A binder for this site on a PIN domain-containing protein has a mixed chemical problem to solve. Helices and strands place nonpolar side chains next to lysine, arginine and acidic residues, so covering the greasy surface also means accommodating charges that would otherwise be surrounded by water.

The target sequence is: MIVVIDTNVWISALQFAKGRGTPVMALEKAMSEDVIASCDEINAEIVRVLTEKFSWEQQRVKAALRTILARGIHIAIRGTVKICRDPGDDMFLECSALAGADLLVAGDKDLLTLGAYRGTRIVTPAEYLHFK

The starting binder is an antibody Fv: VH: QVQLVESGGGLVQPGRSLRLSCAASGFTISSDIMHWVRQVPGKGLEWVSGIYGKGNVAVYADFVKGRFTIARDNAKNSLFLQMNSLRAEDTALYYCAKPYDLDTELEGNIDVWGQGTTVTVSS VL: AIQMTQSPSSLSASVGDRVTITCRTSQTEFSQLNWYQQKPGKAPKLLIYDEDTLASGVPSRFSGSGYGTDFTLTISSLQPEDFATYFCQQIYYSIYAFGQGTKVEIK

Modelled complex:
């Protein structure tokens, strides 16, 4: 499958990896079994949150993303999707549609309430783990 | 012992098609990343295409997109490259390749190569 | 698209010489740089991955360094078996690119 992962799931998996919670297992499944699609805007948000809120060194964040995305697909978005209550969530929908993603793995309730977008199902990390 | 063996190369005229095969032994290709890489005689290496994950997601270099198709057949443990609308500049030695996989952090680094199969596109 | 330039395209050297090959790339974010060796009639072989890490079985006379857009492969004391063509490779997401190669010849 092609999967897009929202920032909350990325941050939970990277920041709290030792806890081995559902977001960690979801990111590990995506890396080993599926193909992650991402865009510059999603990557920038991950870097921003980890550096500004969790005090990661910028080099550390970039190294983690480089390693994970080595098996991923780069999507160039244009910022043309304007659907979400939070405009910052539109990028996940646009990235998913342009990638032809099967799943958007999300922790955000506004995204989850949409349920689907242009053939992409929007699922929690727990639901994603039950796929295959 | 991990081994890749390419076949299906030959001499073809421009505009025609050719199908390359790569037989894998010593491992199962079904979930691995697999690549095609080519080398023009006397010149450098060019990455052509890769296939990823259980869903067989295909990625192509810009210069071959739309003309070539990568695929794999898990029953035959084999990788394929269908090459259509061949041009003289497609003349090369074509390698099948697999990334280094002793450590998941090394995935994507090409470490296992076949011997290559030669494609010549000439009038 | 990743753009890469190796320098020099060829060089002549003697056994025991220090050899330096450079690679300049257009892509800096979320990428990995590797070095490959290819002898005539053989498939390429991974030497260095992740800018500076030796692959298994590679002699310690090989080293990699670099940051940002500029990377270097060094052979501290050239041996007879080191006469080959060397390629840098960059990985950005699932996209791969090779440098054009540097041929190292016996003087």
């Amino acid at each position: 499958m092609i999967v897009v992962i929202d920032t909350n799931v990325w941050i939970s998996a990277l920041q709290f990896a030792k806890g081995r919670g559902t977001p960690v297992m979801a990111l590990e499944k995506a890396m080993s079994e599926d193909v992650i699609a991402s865009c510059d805007e999603i990557n920038a948000e991950i870097v921003r949150v980890l550096t500004e809120k969790f005090s990661w060194e910028q080099q550390r964040v970039k190294a983690a993303l480089r390693t994970i995305l080595a098996r991923g697909i780069h999507i160039a978005i244009r910022g043309t999707v304007k659907i979400c209550r939070d405009p910052g969530d539109d990028m996940f929908l646009e990235c998913s549609a342009l990638a032809g993603a099967d799943l958007l793995v999300a922790g955000d309730k506004d995204l989850l309430t949409l349920g689907a977008y242009r053939g992409t199902r929007i699922v929690t990390p727990a639901e994603y783990l039950h796929f295959k | 012992q991990v081994q890749l063996v390419e076949s299906g190369g030959g001499l073809v005229q421009p505009g025609r098609s050719l199908r390359l095969s790569c037989a894998a032994s010593g491992f199962t290709i079904s979930s691995d990343i697999m690549h095609w890489v080519r080398q023009v005689p006397g010149k450098g290496l060019e990455w052509v295409s890769g296939i990823y994950g259980k869903g067989n997601v295909a990625v192509y270099a810009d210069f071959v997109k739309g003309r070539f198709t990568i695929a794999r057949d898990n029953a035959k443990n084999s990788l394929f490259l269908q090459m259509n609308s061949l041009r003289a500049e497609d003349t090369a030695l074509y390698y099948c390749a697999k990334p280094y996989d002793l450590d998941t952090e090394l995935e994507g680094n090409i470490d296992v190569w076949g011997q290559g199969t030669t494609v010549t596109v000439s009038s | 698209a990743i753009q890469m330039t190796q320098s020099p395209s060829s060089l002549s050297a003697s056994v025991g010489d220090r050899v330096t090959i450079t690679c300049r790339t257009s892509q800096t974010e979320f990428s990995q740089l590797n070095w490959y060796q290819q002898k005539p009639g053989k498939a390429p072989k991974l030497l260095i991955y992740d800018e500076d890490t030796l692959a298994s079985g590679v002699p310690s006379r090989f080293s990699g360094s670099g940051y940002g857009t500029d990377f270097t492969l060094t052979i501290s004391s050239l041996q007879p078996e080191d006469f080959a063509t060397y390629f840098c490779q960059q990985i950005y997401y699932s996209i791969y690119a090779f440098g054009q190669g540097t041929k190292v010849e016996i003087k």

All structures here are computed, and so is every verdict on whether a swap strengthens, weakens or maintains binding; nothing is measured. H: and L: mark the binder's heavy and light chains, each numbered sequentially, and target residues have no prefix. Each mutant is made from and compared with the template, the best design so far.

At the start, L:F30 rests against N43, V47, K62 and L65. In CDR-L3, L:Y92 and L:Y93 meet the surface around H74, while L:S94 hydrogen-bonds to G72. Salt bridges join L:E29 to K62, L:D50 and L:E51 to R66, and H:K54 to E33. H:I33 lies against R71, and H:V57 covers I2 and V35.

## Mutant 1: H:52 and L:29

Combining H:Y52->I with L:E29->D gives a large predicted gain. In CDR-H2, the tyrosine only grazes V35, whereas isoleucine packs against it, a natural match between branched hydrocarbons. In CDR-L1, the shorter aspartate keeps the salt bridge to K62 and also lies against that lysine. Elsewhere, L:Y92 gains a hydrogen bond to H74. Closer packing is a plausible cause, though neither swap is tested alone. Both enter the template.

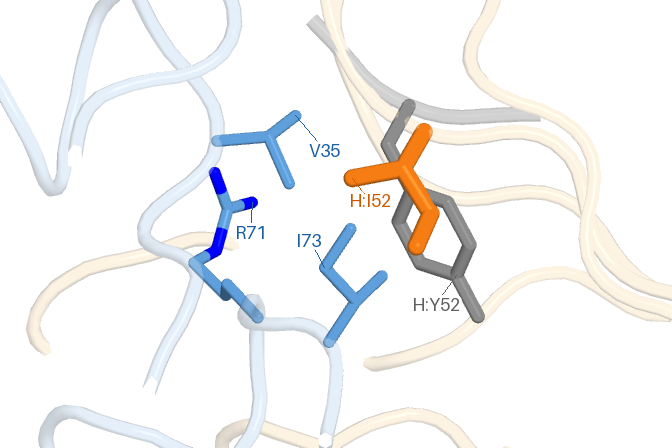
The H:Y52->I swap, with the old side chain in gray, the new one in orange, and target residues V35, R71 and I73 in blue. Throughout, dashed lines are the polar contacts of just the one model drawn; the description keeps to bonds found in a majority of the models.

## Mutant 2: H:32

H:D32->E leaves predicted affinity about the same. The CDR-H1 aspartate forms a salt bridge with R71, while the longer glutamate finds no lasting partner. However, H:D101 and H:D103 now pair with R71, and H:I52 reaches G72, which may offset the missing bridge. The template is unchanged.

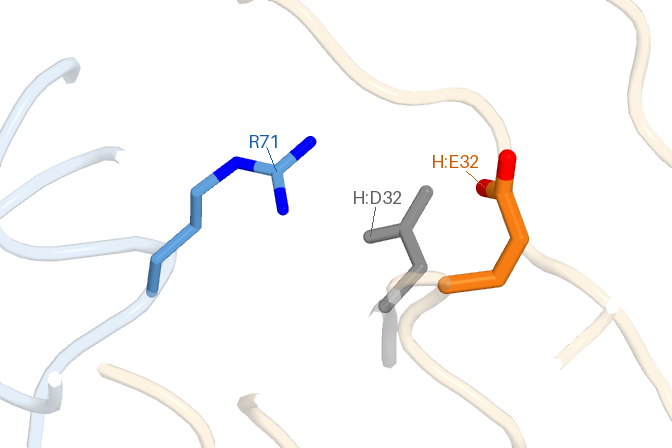
The H:D32->E swap beside target residue R71.

## Mutant 3: H:57, L:32 and L:94

With H:V57->T, L:Q32->L and L:S94->N, predicted affinity is lower. Threonine puts a hydroxyl where valine has a methyl, and the packing on nonpolar I2 and V35 loosens. L:N94 keeps the backbone-to-backbone bond with G72 but lacks serine's additional bond there, and L:Y92 loses its bond to H74. L:L32 fits more closely against R66, apparently without making up for the rest. None of these swaps is kept.

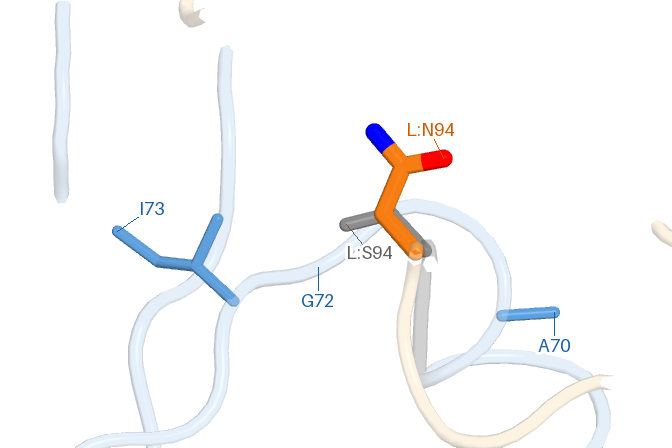
The L:S94->N swap with target residues A70, G72 and I73.

## Mutant 4: L:30, L:93 and L:94

L:F30->Y, L:Y93->F and L:S94->N together bring a large predicted loss. Both rings keep their packing partners, so the visible differences are polar. Without its hydroxyl, L:F93 cannot hydrogen-bond to N43, and the serine bond to G72 and the L:Y92 bond to H74 also vanish. These missing bonds may explain the drop, although the added hydroxyl on L:Y30 could carry its own cost. The template stands.

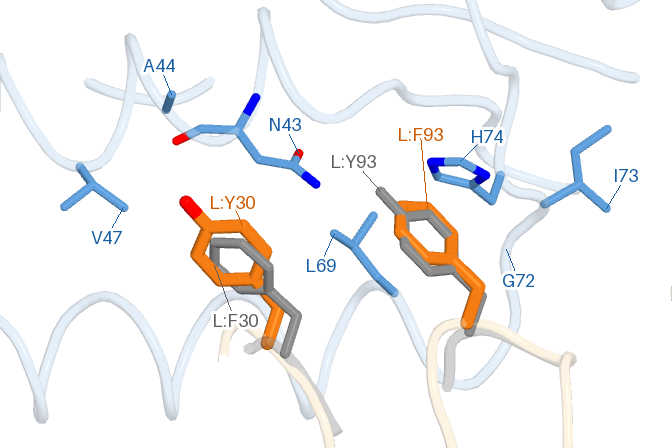
The L:Y93->F and L:F30->Y swaps among target residues including N43, V47, L69 and H74.

## Mutant 5: H:32

The swap H:D32->W lowers predicted affinity. Like glutamate, tryptophan gives up the R71 salt bridge and makes no stable contact of its own. This time no other acid steps in, and H:D103 merely settles against T67. An unreplaced bridge could explain why the two swaps fare differently. H:D32 stays.

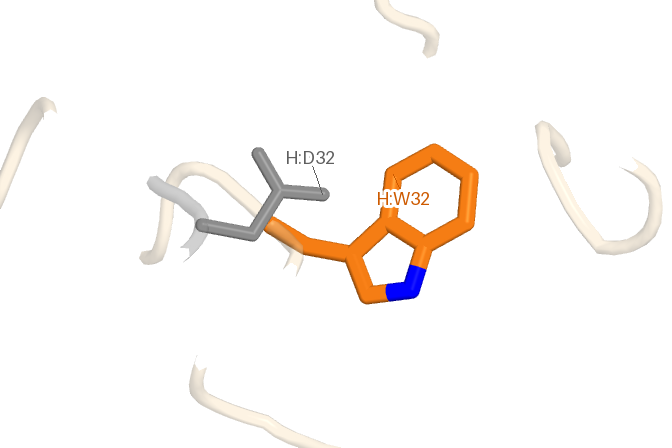
The H:D32->W swap, with the old binder laid onto the new pose and no target residue near enough to draw.

## Mutant 6: H:59, L:29 and L:31

A predicted loss follows from H:V59->T, L:D29->G and L:S31->P. Glycine removes both the charge pairing and the packing with K62, and L:Y92 again loses its bond to H74. L:P31 gains a backbone hydrogen bond to R66, while H:59 only brushes I73 with either side chain. Abandoning K62 is a likely cost, but glycine and proline also alter a loop's flexibility. The mutant is set aside.

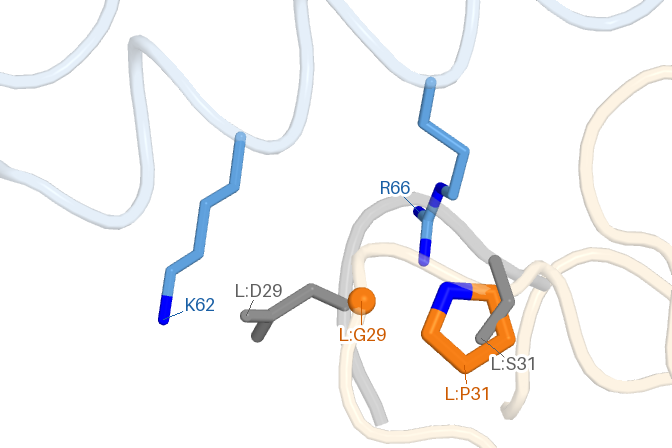
The L:S31->P and L:D29->G swaps with target residues K62 and R66.

## Mutant 7: L:30

After L:F30->E, predicted affinity is far lower. Phenylalanine covers V47 and L65 along with N43 and K62, and a carboxylate there would probably have to shed water to face hydrocarbon. The mutant cannot be placed reliably on the target, so this reading rests on the old contacts alone. The template keeps L:F30.

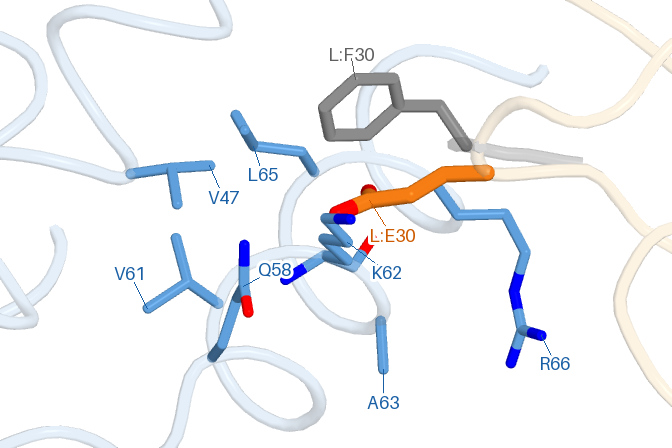
The L:F30->E swap laid onto the template's pose, with target residues including V47, K62, L65 and R66.

## Mutant 8: L:30

The opposite charge, L:F30->R, produces a large predicted loss. Again no trustworthy binding arrangement emerges. Since both signs of charge fare badly, the likelier problem is the removal of a nonpolar ring from the V47 and L65 patch. This swap is dropped too.

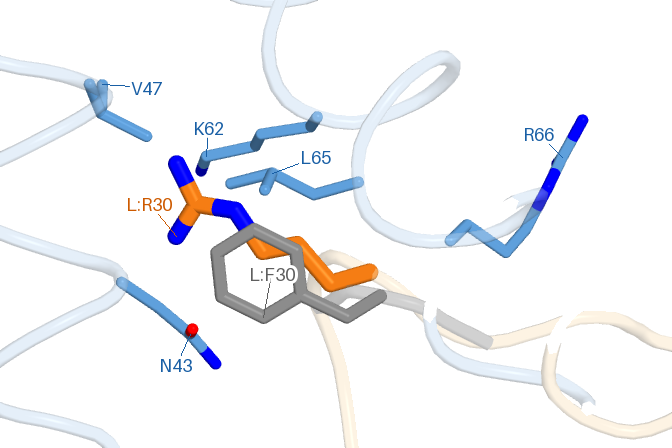
The L:F30->R swap laid onto the template's pose, near target residues N43, V47, K62, L65 and R66.

## Mutant 9: H:32, H:110 and L:95

H:D32->Y, H:I110->E and L:I95->P make predicted affinity much lower. Tyrosine forfeits the R71 salt bridge, while the other two positions have no persistent target contact before or after. Yet the binder shifts: L:F30 leaves V47 and picks up R66, L:Y92 leaves H74, H:V59 meets I73, and L:Q32 bonds to R71. The new charge or the proline may reshape the loops from within, but the effects cannot be separated. The template is retained.

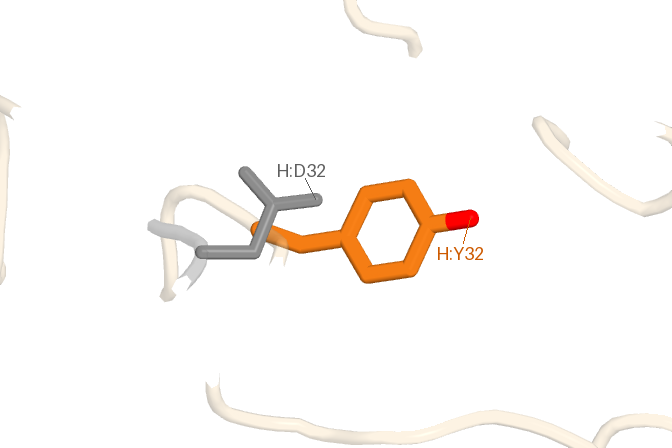
The H:D32->Y swap, with the old binder laid onto the new pose and no target residue within drawing range.

## Mutant 10: H:54, L:29 and L:51

Predicted affinity holds roughly steady with H:K54->N, L:D29->E and L:E51->Q. The lysine only skims E33 in this template, whereas asparagine hydrogen-bonds to its backbone. L:E29 keeps the K62 salt bridge without the packing, and neutral L:Q51 gives up its bridge to R66. These changes may cancel, or each may matter little, with L:D50 still available to R66. Nothing is carried forward.

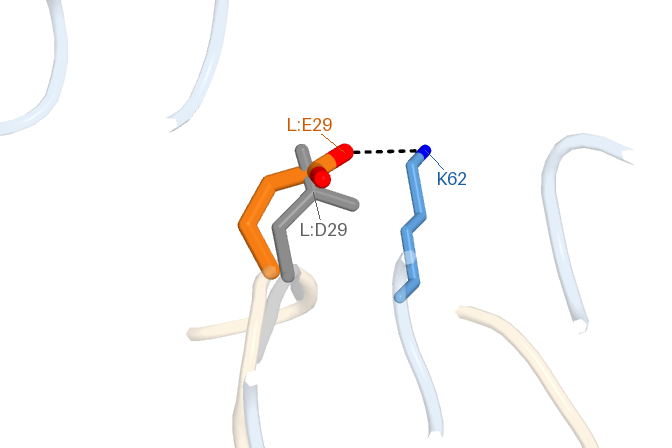
The L:D29->E swap beside target residue K62.

## Mutant 11: L:92

L:Y92->D results in a large predicted loss. The template's tyrosine lies against H74 and hydrogen-bonds to both H74 and D40. Aspartate lacks the ring and the reach, and its charge may be repelled by D40. No dependable complex is obtained to check that idea, and L:Y92 remains.

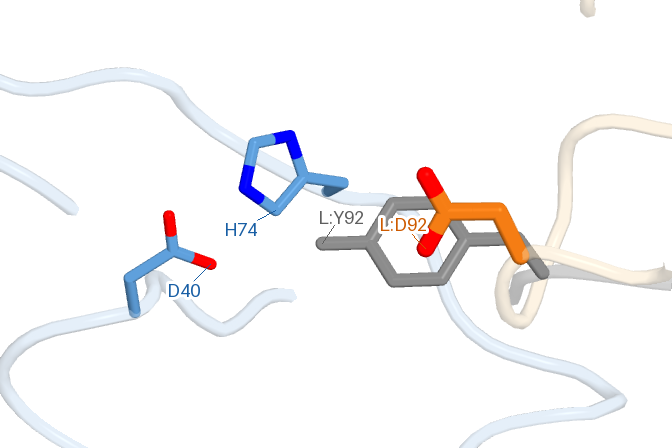
The L:Y92->D swap laid onto the template's pose, with target residues D40 and H74.

## Mutant 12: L:30

With L:F30->W, predicted affinity is essentially unchanged. Tryptophan covers N43, V47, K62 and L65, just as phenylalanine does. Set against the charged swaps, this suggests that the patch favors an aromatic face and has room for a larger one, without rewarding the extra size. The template keeps phenylalanine.

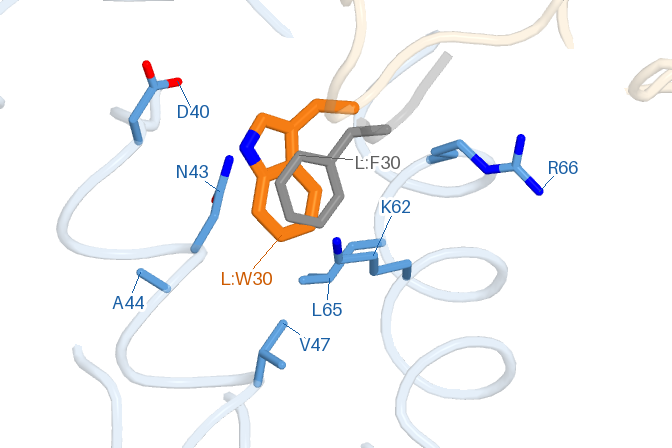
The L:F30->W swap among target residues including N43, V47, K62 and L65.

## Mutant 13: L:92

For L:Y92->P, predicted affinity is far lower. The binder docks differently, with proline against R66 and A70 and the tyrosine's contacts to D40 and H74 gone. Proline may distort CDR-L3, but it shares with aspartate the lack of a long, hydrogen-bonding aromatic side chain, which is the simpler explanation for both results. The swap is discarded.

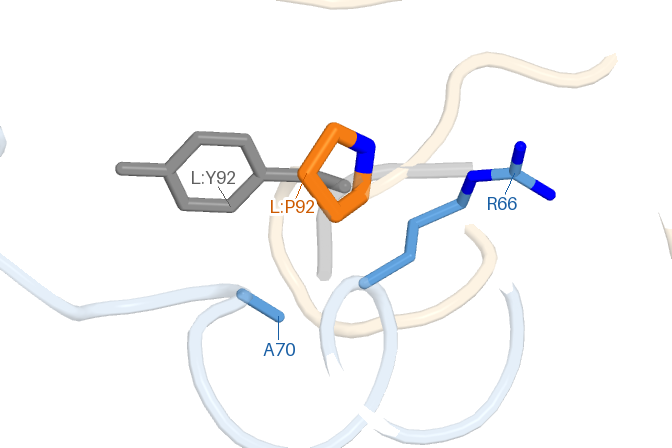
The L:Y92->P swap with target residues R66 and A70, the old binder laid onto the new pose.

## Mutant 14: L:96

L:Y96->R yields a predicted gain. The tyrosine has no lasting contact with the target, whereas arginine hydrogen-bonds to the backbone of A70. Carbonyls near the end of a helix often lack partners, which may make this a good spot for a long, positively charged donor. Packing also appears between H:I52 and R71 and between L:I91 and A70. This mutant becomes the template.

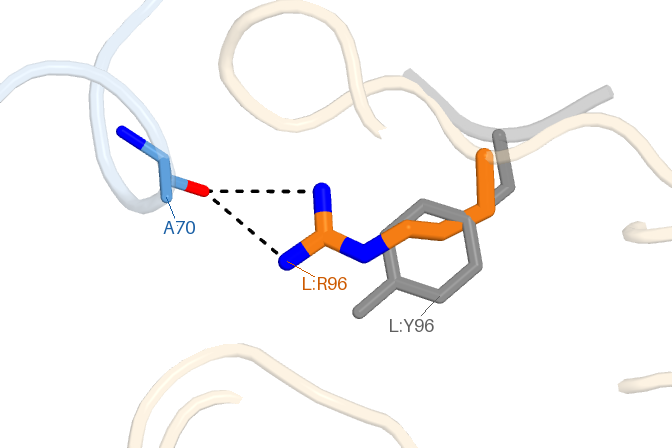
The L:Y96->R swap beside target residue A70.

## Mutant 15: H:103, L:32 and L:94

With H:D103->A, L:Q32->Y and L:S94->A, predicted affinity is higher. Where glutamine lies against R66 alone, L:Y32 spans R66 and A70. In CDR-H3, H:A103 lightly contacts M31 and T67, and neighboring H:L102 now packs against T67. L:A94 keeps the backbone bond to G72 but loses serine's extra one, and a backbone bond from L:S31 to R66 also goes. Broader coverage of the helix may outweigh those bonds, though no single swap can claim the credit. All three join the template.

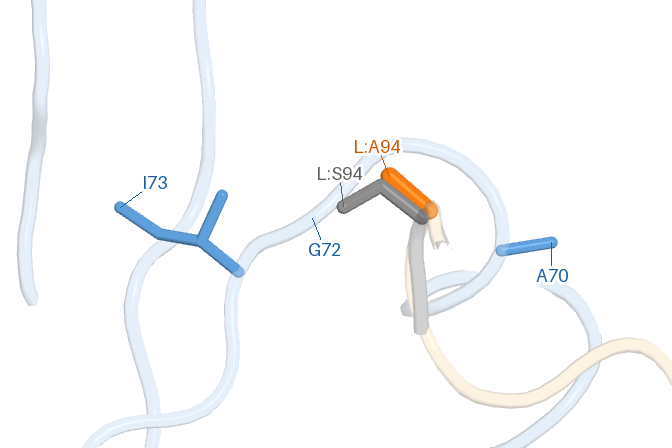
The L:S94->A swap with target residues A70, G72 and I73.

## Mutant 16: L:93

The swap L:Y93->H causes a large predicted loss. Histidine still meets S38, L69, I73 and H74, but loses the packing on G72 and the hydrogen bond to N43. Farther away, hydrogen bonds from H:S31 to S32 and R71 and from H:K54 to E33 disappear, and new contacts, including a salt bridge from H:D101 to R71, apparently do not compensate. The phenylalanine in mutant 4 also lacks the N43 bond, which points to a role for tyrosine's hydroxyl. L:Y93 stays.

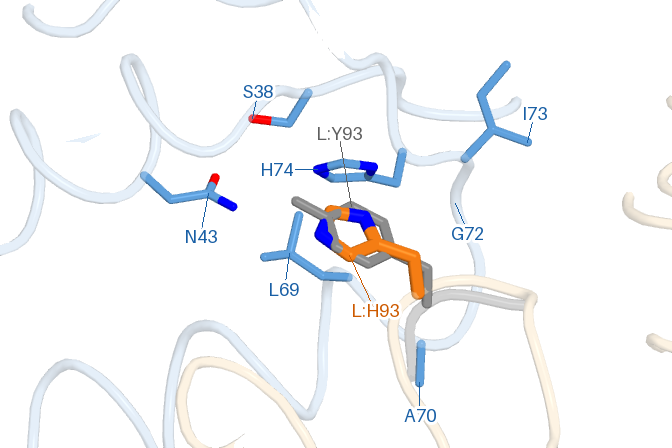
The L:Y93->H swap among target residues including S38, N43, L69, G72 and H74.

## The resulting design and what the target favors

The best design overall is mutant 15, with a large predicted gain over the start and a confidently modelled interface. It carries H:Y52->I, H:D103->A, L:E29->D, L:Q32->Y, L:S94->A and L:Y96->R.

Its sequence is: VH: QVQLVESGGGLVQPGRSLRLSCAASGFTISSDIMHWVRQVPGKGLEWVSGIIGKGNVAVYADFVKGRFTIARDNAKNSLFLQMNSLRAEDTALYYCAKPYDLATELEGNIDVWGQGTTVTVSS VL: AIQMTQSPSSLSASVGDRVTITCRTSQTDFSYLNWYQQKPGKAPKLLIYDEDTLASGVPSRFSGSGYGTDFTLTISSLQPEDFATYFCQQIYYAIRAFGQGTKVEIK

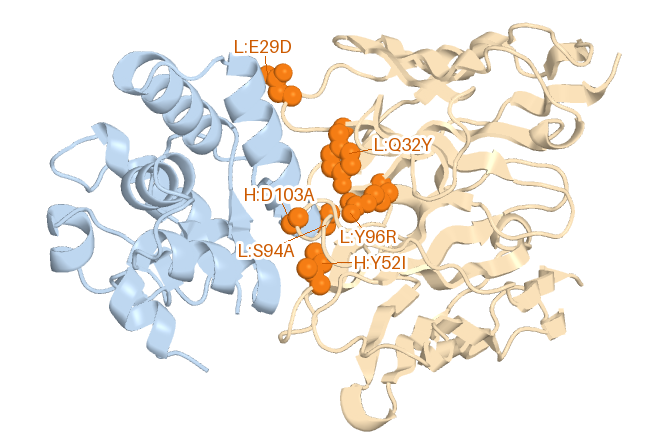
The whole final complex, with the target in pale blue, the binder in pale orange, and side chains that differ from the start as orange spheres.

The predictions favor an interface carried by light-chain aromatics: phenylalanine or tryptophan at L:30 over V47 and L65, tyrosine at L:92 against H74, and tyrosine at L:93 to cover L69 and I73 while bonding to N43. They also favor arginine at L:96, reaching the A70 backbone. L:94 holds G72 through its own backbone, so alanine can serve there.

Around this core, with evidence mostly from combined swaps, the preferred designs place branched nonpolar residues at H:52 and H:57 against V35, and tyrosine at L:32 along R66 and A70. They keep acids facing the target's basic residues: L:29 for K62, L:50 and L:51 for R66, and a heavy-chain acid near R71.

The predictions argue against a charge at L:30, aspartate or proline at L:92, a ring at L:93 that cannot bond to N43, and a bulky aromatic at H:32. They favor adding close packing and backbone hydrogen bonds around the aromatic core while leaving its contacts intact.